Engineer: The target is a GNAT family acetyltransferase from Bacillota, possibly one domain of it: MEDNMESIHESKNKFYIGVNEDEPIGLLNYHIEKDNLVIEHVYVTKALRGQELGVKLVERAVTYARENKLKIISNCSYADKVLTENNVYQDVL

The starting design is a 66-residue minibinder: SPPPAEPSDDDVAEFERIARSIARELSPREAMREFRALGFDEIVKRQPRYRPVFERVERDLRARLN

Here is the predicted structure of the unmutated complex.
């Protein structure tokens, strides 16, 4: 079974959770700078915070970075905390 | 530290908009699956103000299965 709503969707320079790109309930914005995926912002709608959606968005960015041989730089304190609290992400830092 | 703030009327309205959007954009079975995957049961337990809204959305959704 696929995760339809929990599925992280990819659009230009972002990953999002939501039924469509225009009304995301969760969003990670990024850009590519040389060999770096630069995370700019992570947003989760207030009602759904505490459901690990922000972590899922960061993990999606990690998957993307691994697939494209990128390192991650975070300009977002939330994403930085997620990435540094767990050793499993060291390969992209 | 202070206790977590109770959802405002605006928070409840936004929660309903999100729930209604899911119910509108997906089939009833898919929408019910997504509510579970997004943890709506946990959300309404943690913030009881959301429960009446979620129950109405679910009731309306189940009525469409007929």
């Amino acid at each position: 079974m696929e995760d339809n709503m929990e599925s992280i969707h990819e659009s230009k320079n972002k990953f999002y959770i939501g039924v469509n790109e225009d009304e995301p309930i969760g969003l990670l914005n990024y850009h590519i700078e040389k060999d770096n995926l630069v995370i700019e912002h992570v947003y989760v709608t207030k009602a759904l915070r505490g459901q690990e959606l922000g972590v899922k968005l960061v993990e999606r960015a990690v998957t993307y970075a691994r697939e494209n041989k990128l390192k991650i730089i975070s300009n977002c304190s939330y994403a930085d905390k997620v990435l540094t609290e767990n050793n499993v992400y060291q390969d992209v830092l | 530290s202070p206790p977590p703030a109770e959802p405002s009327d605006d928070d409840v309205a936004e929660f309903e908009r999100i729930a209604r959007s899911i119910a509108r954009e997906l089939s009833p079975r898919e929408a019910m699956r997504e509510f579970r995957a997004l943890g709506f049961d946990e959300i309404v337990k943690r913030q009881p103000r959301y429960r009446p809204v979620f129950e109405r959305v679910e009731r309306d959704l189940r009525a469409r299965l007929n």

How does it sit?

Analyst: All structures and binding effects here are predictions, not experimental findings. The binder's first helix lays Phe15, Ile18 and Ile22 across target Ala47, Thr45, Ile25 and Val19, while its Asp11 forms a salt bridge with target Lys46. From the next two helices, Leu38, Phe40 and Ile43 cover a patch including target Leu48 and Leu53. This is our first reference, the design to beat.

Engineer: Does binding rise after Glu14Ile and Ile22Ala in the binder?

Analyst: No, predicted binding falls sharply. In the first helix, Glu14 hydrogen-bonds to target Thr45 and Ile22 rests against target Val19. Isoleucine cannot make that side-chain bond and alanine has less reach, so either could explain why the variant finds no reliable placement.

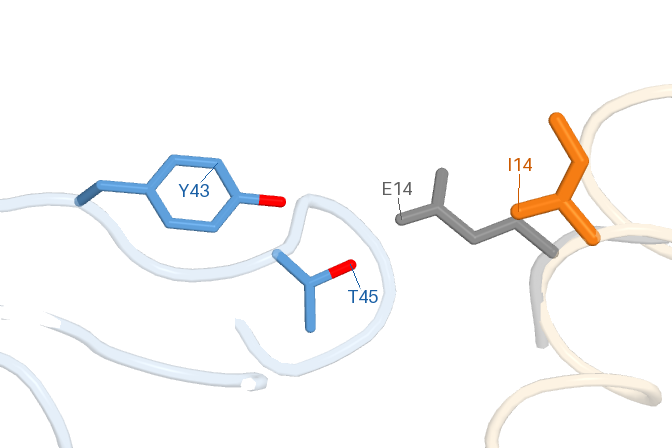
Glu14Ile overlaid on the reference pose near target Tyr43 and Thr45, with the old side chain gray, the new one orange and target residues blue. These views use one predicted model apiece and draw its polar contacts as dashes; the text goes by what most predictions agree on, which may be fewer bonds.

Engineer: Would an Ile18Thr variant lose grip?

Analyst: No, its predicted grip stays about the same. This first-helix position keeps target Ile25 but loses Thr45, which binder Glu14 now touches without a hydrogen bond. A smaller branched residue seems tolerated, but Ile18 stays.

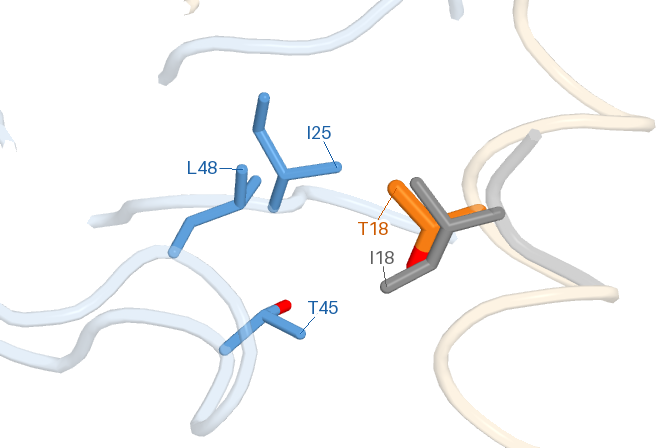
Ile18Thr beside target Ile25, Thr45 and Leu48.

Engineer: Evaluate Ile22Leu with Leu38Phe.

Analyst: The pair is predicted to underperform the reference, and its placement is uncertain. Binder Leu38, in the second helix, fits against target Ile25 and Leu53, where a ring may be too bulky. Altered branching against target Val19 could also contribute.

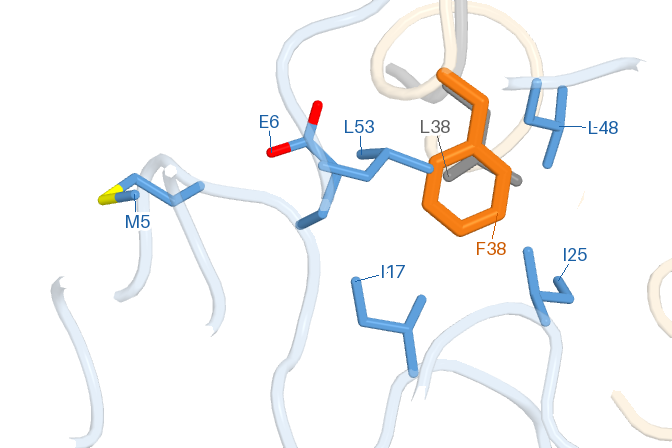
Leu38Phe among target Ile17, Ile25, Leu48 and Leu53.

Engineer: With Arg17Lys and Tyr50Ile, is binding tighter or looser?

Analyst: Looser, the predictions say. Binder Arg17 only grazes target Glu23, while Tyr50, in the fourth helix, leans on target Ala47. Neither replacement keeps a steady contact, and new first-helix packing around target Ala47 and Leu48 apparently fails to compensate.

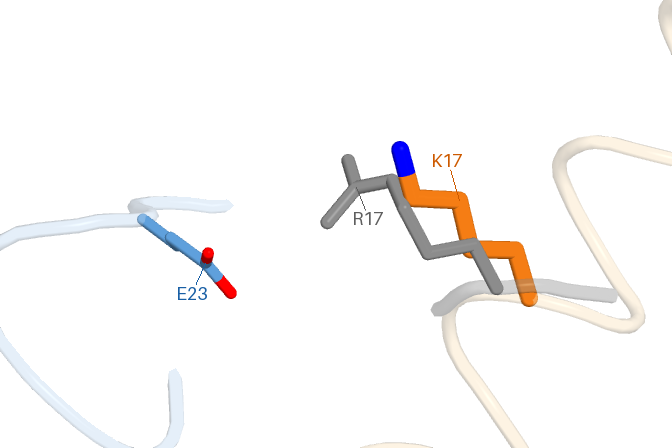
Arg17Lys near target Glu23.

Engineer: Does a variant with Ser21Phe and Leu38Phe hold on as well as before?

Analyst: No, it is expected to hold on far less well, with no clear docking position. Binder Ser21 just brushes target Val19 and Glu23 from the first helix. Crowding at binder position 38 is again plausible, though this round does not isolate it.

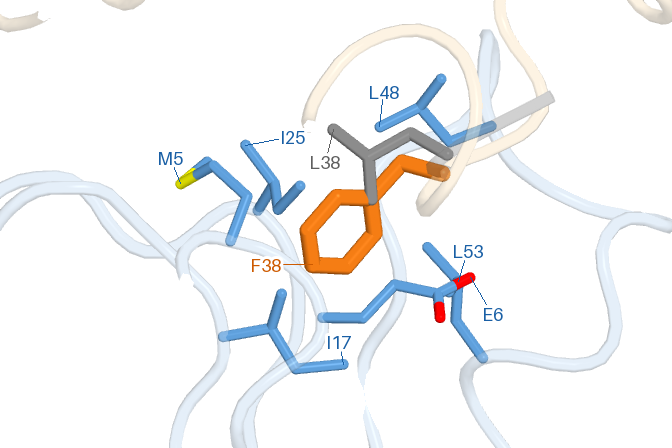
Leu38Phe overlaid on the reference pose near target Ile17, Ile25 and Leu53.

Engineer: Claim: Glu34Asp with Tyr50Arg makes a better binder. Agree or disagree?

Analyst: Disagree; modelled binding is far worse, and no dependable arrangement emerges. Aspartate shortens a second-helix side chain that scarcely reaches target Glu6, while arginine puts a charge where a ring meets target Ala47. Losing that ring may matter.

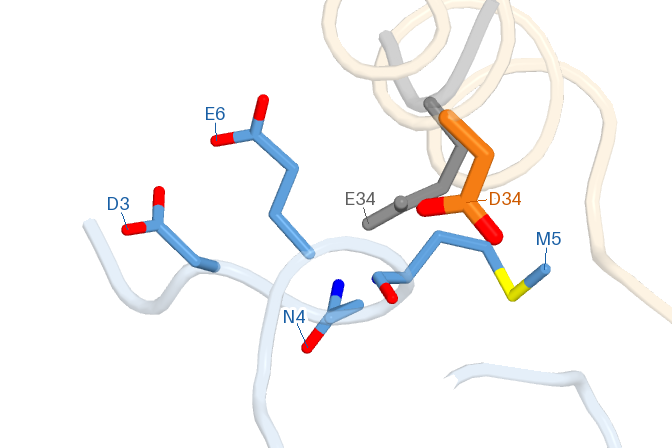
Glu34Asp overlaid on the reference pose near target Asn4, Met5 and Glu6.

Engineer: Determine whether binding rises after Glu14Arg and Ala37Glu.

Analyst: No, it is predicted to fall steeply. Arginine may disrupt the hydrogen bond to target Thr45. Binder Ala37, in the second helix, lies against target Glu6, so glutamate there could bring crowding and repulsion. Without a trustworthy structure, both remain inferences.

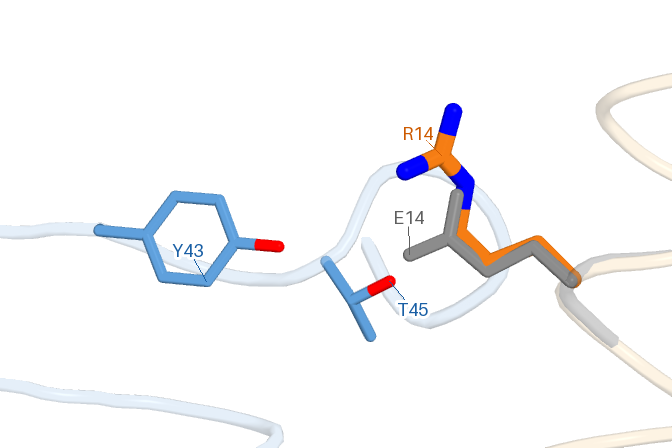
Glu14Arg overlaid on the reference pose near target Tyr43 and Thr45.

Engineer: Would Arg46His loosen the grip?

Analyst: No, the computed grip is much the same, so Arg46 stays. Histidine drops the third helix's hydrogen bond to the backbone of target Arg49, and some packing elsewhere goes too. New links from binder Glu14 to target Tyr43 and binder Arg24 to target Glu23 may offset that.

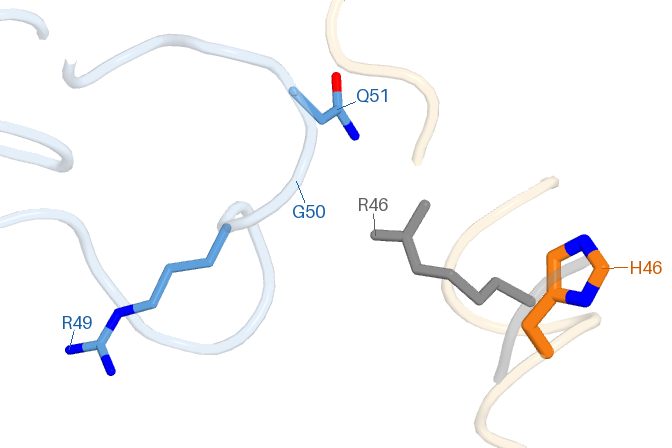
Arg46His beside target Arg49, Gly50 and Gln51.

Engineer: How do Glu25Phe and Leu38Val together compare with the reference?

Analyst: They probably underperform it, with no convincing predicted fit. Binder Glu25, in the first helix, touches target Val19, where a ring might sit awkwardly. Valine may also be too short to span target Ile25 and Leu53.

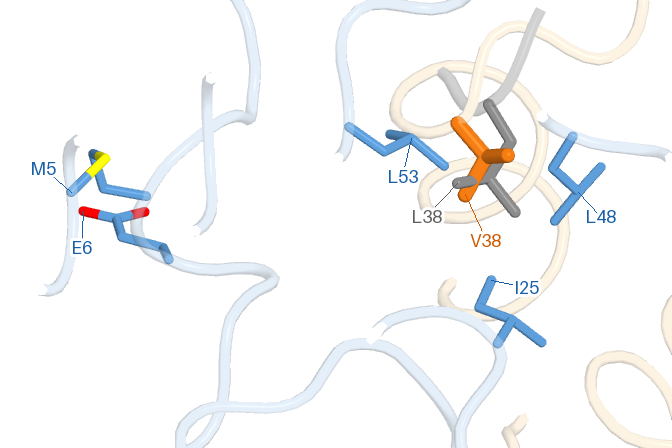
Leu38Val among target Ile25, Leu48 and Leu53.

Engineer: Does the Phe15Trp variant bind more tightly or more loosely?

Analyst: Much more loosely, by prediction. Binder Phe15 presses against Ala47 in a target loop, and the variant has no settled placement. Tryptophan's double ring is probably too large for that space.

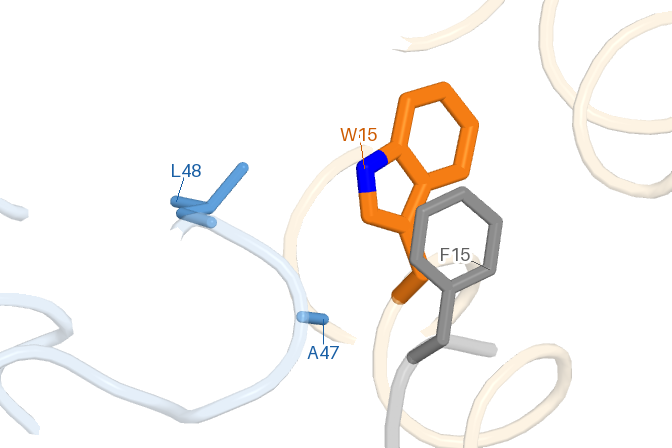
Phe15Trp beside target Ala47 and Leu48.

Engineer: Does Leu38Ile still hold on as well?

Analyst: Yes, and even better in the predictions, so it becomes the reference. The residue trades target Ile25 and Leu53 for Ile17 and a backbone hydrogen bond to Lys56. The binder shifts, moving its Phe15 from target Ala47 to Leu48. Branching nearer the backbone may suit this hydrophobic strand surface.

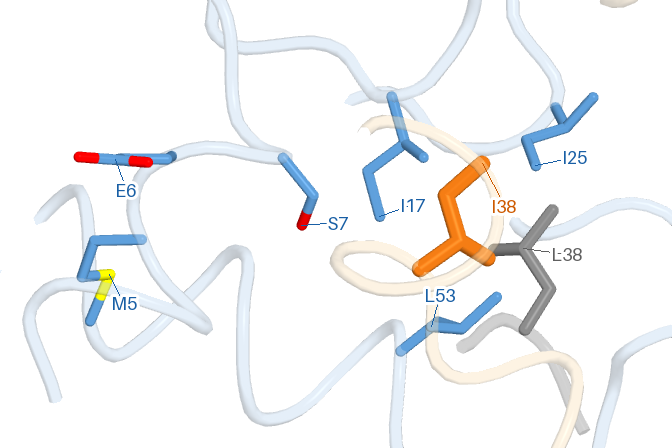
Leu38Ile among target Ile17, Ile25 and Leu53.

Engineer: Claim: adding Phe15Met improves the binder. Agree or disagree?

Analyst: Disagree; predicted binding is far worse, and the docking becomes uncertain. Flexible methionine probably cannot replace the flat ring against target Leu48. With tryptophan also faring badly, shape seems to matter beyond hydrophobicity.

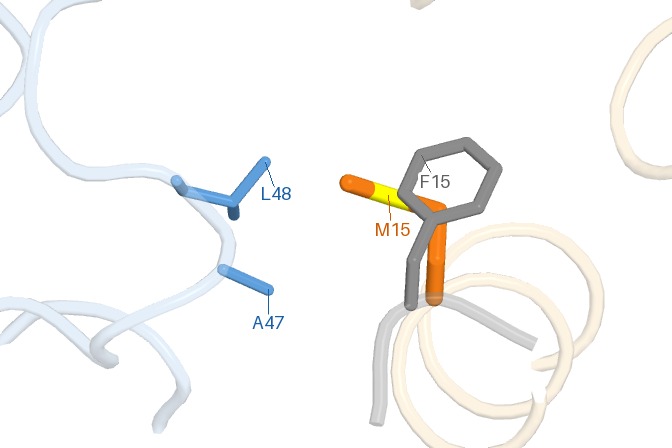
Phe15Met beside target Ala47 and Leu48.

Engineer: Does binding rise after Glu42Arg and Tyr50Phe?

Analyst: Yes, modelled binding rises, and both carry forward. Binder Glu42, in the third helix, has no steady partner, whereas arginine hydrogen-bonds to the backbone of target Gln51, despite the like charge of target Lys56 nearby. Phe50 gives up tyrosine's hydrogen bond to the backbone of target Ala47 and only skims that loop. Arginine's reach may explain the gain, but neither substitution is tested alone.

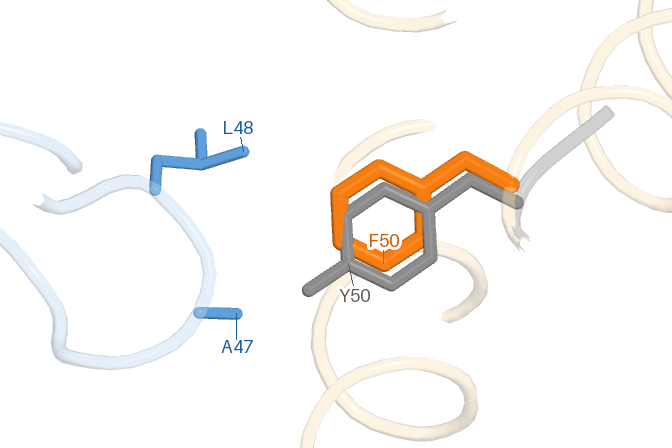
Tyr50Phe beside target Ala47 and Leu48.

Engineer: If Ser21Phe and Ile22Phe were made, would the binder lose grip?

Analyst: No, its predicted grip tightens, and both join the reference. Phe21 lies against target Val19 and Glu23, where serine offers little. Phe22 keeps target Val19 and adds Gly18 and Ile25. Together the rings seem to cover this loop and strand more fully, since glycine leaves room for a broad neighbour.

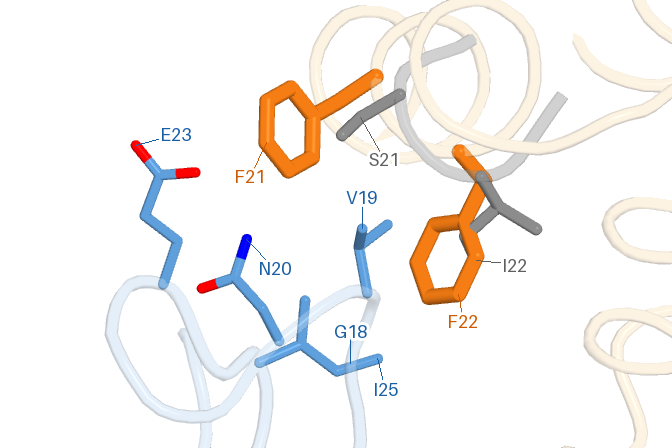
Ser21Phe and Ile22Phe near target Gly18, Val19, Glu23 and Ile25.

Engineer: Evaluate Glu14Trp with Ala37Tyr.

Analyst: They are expected to underperform the reference badly, with no credible placement. Binder Glu14 now hydrogen-bonds to target Thr45 and the Ala47 backbone, while binder Ala37 nestles against target Glu6 and Ser7. Large rings could break those bonds or overfill that space.

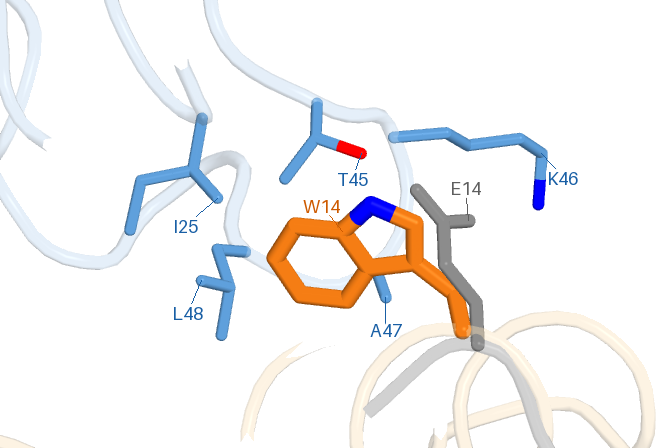
Glu14Trp overlaid on the reference pose near target Thr45, Lys46 and Ala47.

Engineer: Is binding tighter or looser with Glu25Asn and Ile43Met?

Analyst: Looser, as modelled. Asn25 still touches target Val19. In the third helix, Met43 keeps target Gln51 but swaps Leu48 for Leu53, while binder Ile18 picks up target Leu48. These exchanges do not clearly explain the decline.

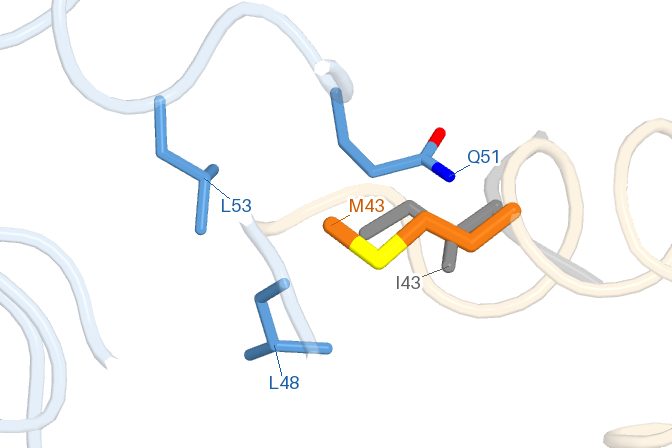
Ile43Met among target Leu48, Gln51 and Leu53.

Engineer: Does Glu34Pro hold on as well as the reference?

Analyst: No, its computed hold is far weaker and its position unresolved. Binder Glu34 now hydrogen-bonds to target His9. Proline removes that polar side chain and probably distorts the second helix.

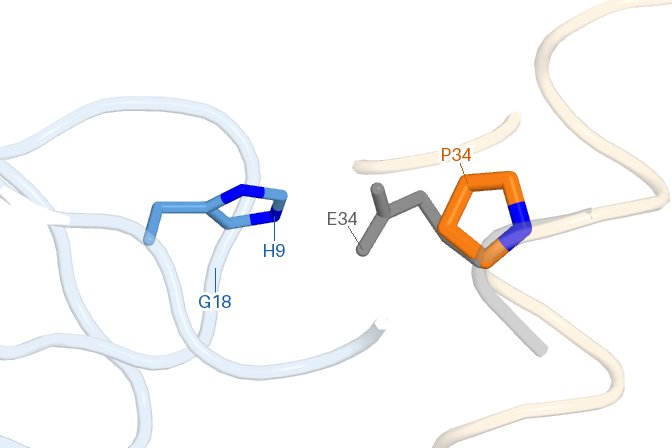
Glu34Pro overlaid on the reference pose near target His9 and Gly18.

Engineer: Claim: Phe21Tyr with Ile38Pro binds better. Agree or disagree?

Analyst: Disagree; it is predicted to bind far worse, without a reliable fit. Proline may bend the second helix and disturb contacts with target Ile17 and Lys56. Tyrosine's added hydroxyl near target Val19 could share the blame.

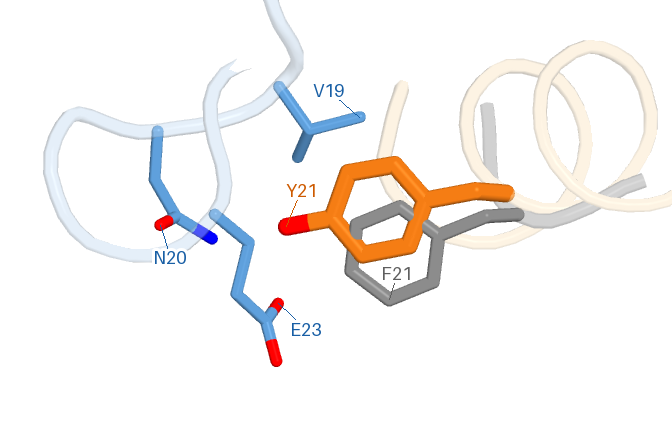
Phe21Tyr overlaid on the reference pose near target Val19, Asn20 and Glu23.

Engineer: Determine whether binding rises after Ile38Ala.

Analyst: No, predicted binding drops sharply. The packing against target Ile17 and the backbone bond to target Lys56 give way to glancing contacts. Binder Phe40 gains target Ile25, but alanine probably leaves a hydrophobic gap.

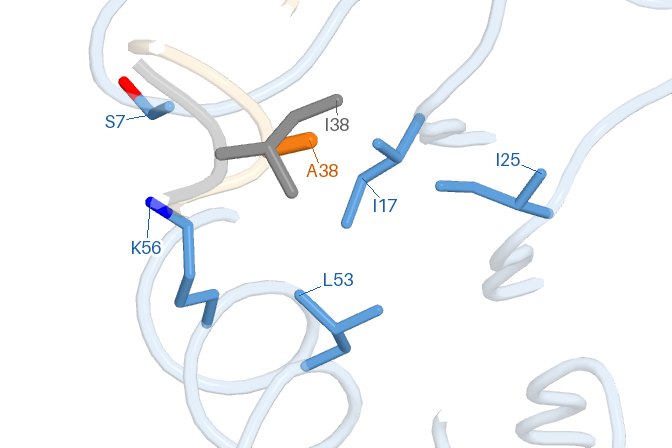
Ile38Ala among target Ile17, Ile25, Leu53 and Lys56.

Engineer: Which design comes out best?

Analyst: The one carrying Ser21Phe, Ile22Phe, Leu38Ile, Glu42Arg and Tyr50Phe, predicted to be far better than the start, with a confidently modelled interface.

Its sequence is: SPPPAEPSDDDVAEFERIARFFARELSPREAMREFRAIGFDRIVKRQPRFRPVFERVERDLRARLN

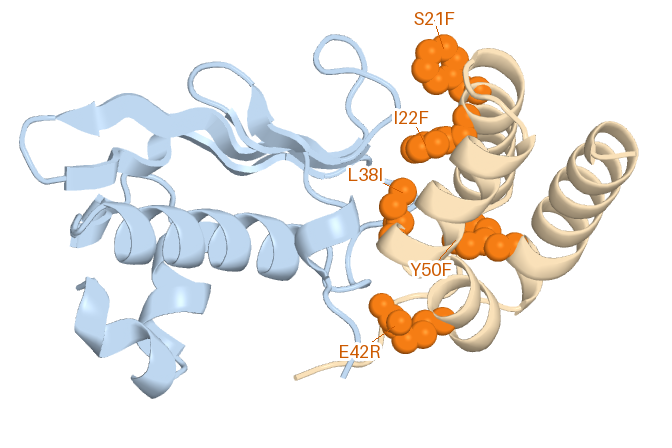
The final complex, with the target pale blue, the binder pale orange and side chains that differ from the start as orange spheres.

Engineer: What does this target want from a binder?

Analyst: The predictions favor closely fitted hydrophobic side chains: binder Phe15 on target Leu48, binder Ile38 on target Ile17, and the binder's Phe21 and Phe22 pair around target Val19. Binder Ile18 and Ile43 extend that surface, and position 18 tolerates threonine.

Around it, they favor polar partners: binder Asp11 for target Lys46, binder Glu14 for target Thr45, and binder Glu34 for target His9. Binder Arg42 helps in combination with Phe50. Keeping binder Glu14 and a small Ala37 looks prudent, though that rests on paired substitutions.

They argue against tryptophan or methionine at binder position 15, alanine at 38 and proline in the second helix. Less certainly, they also disfavor phenylalanine or valine at 38 and losing the ring at 50.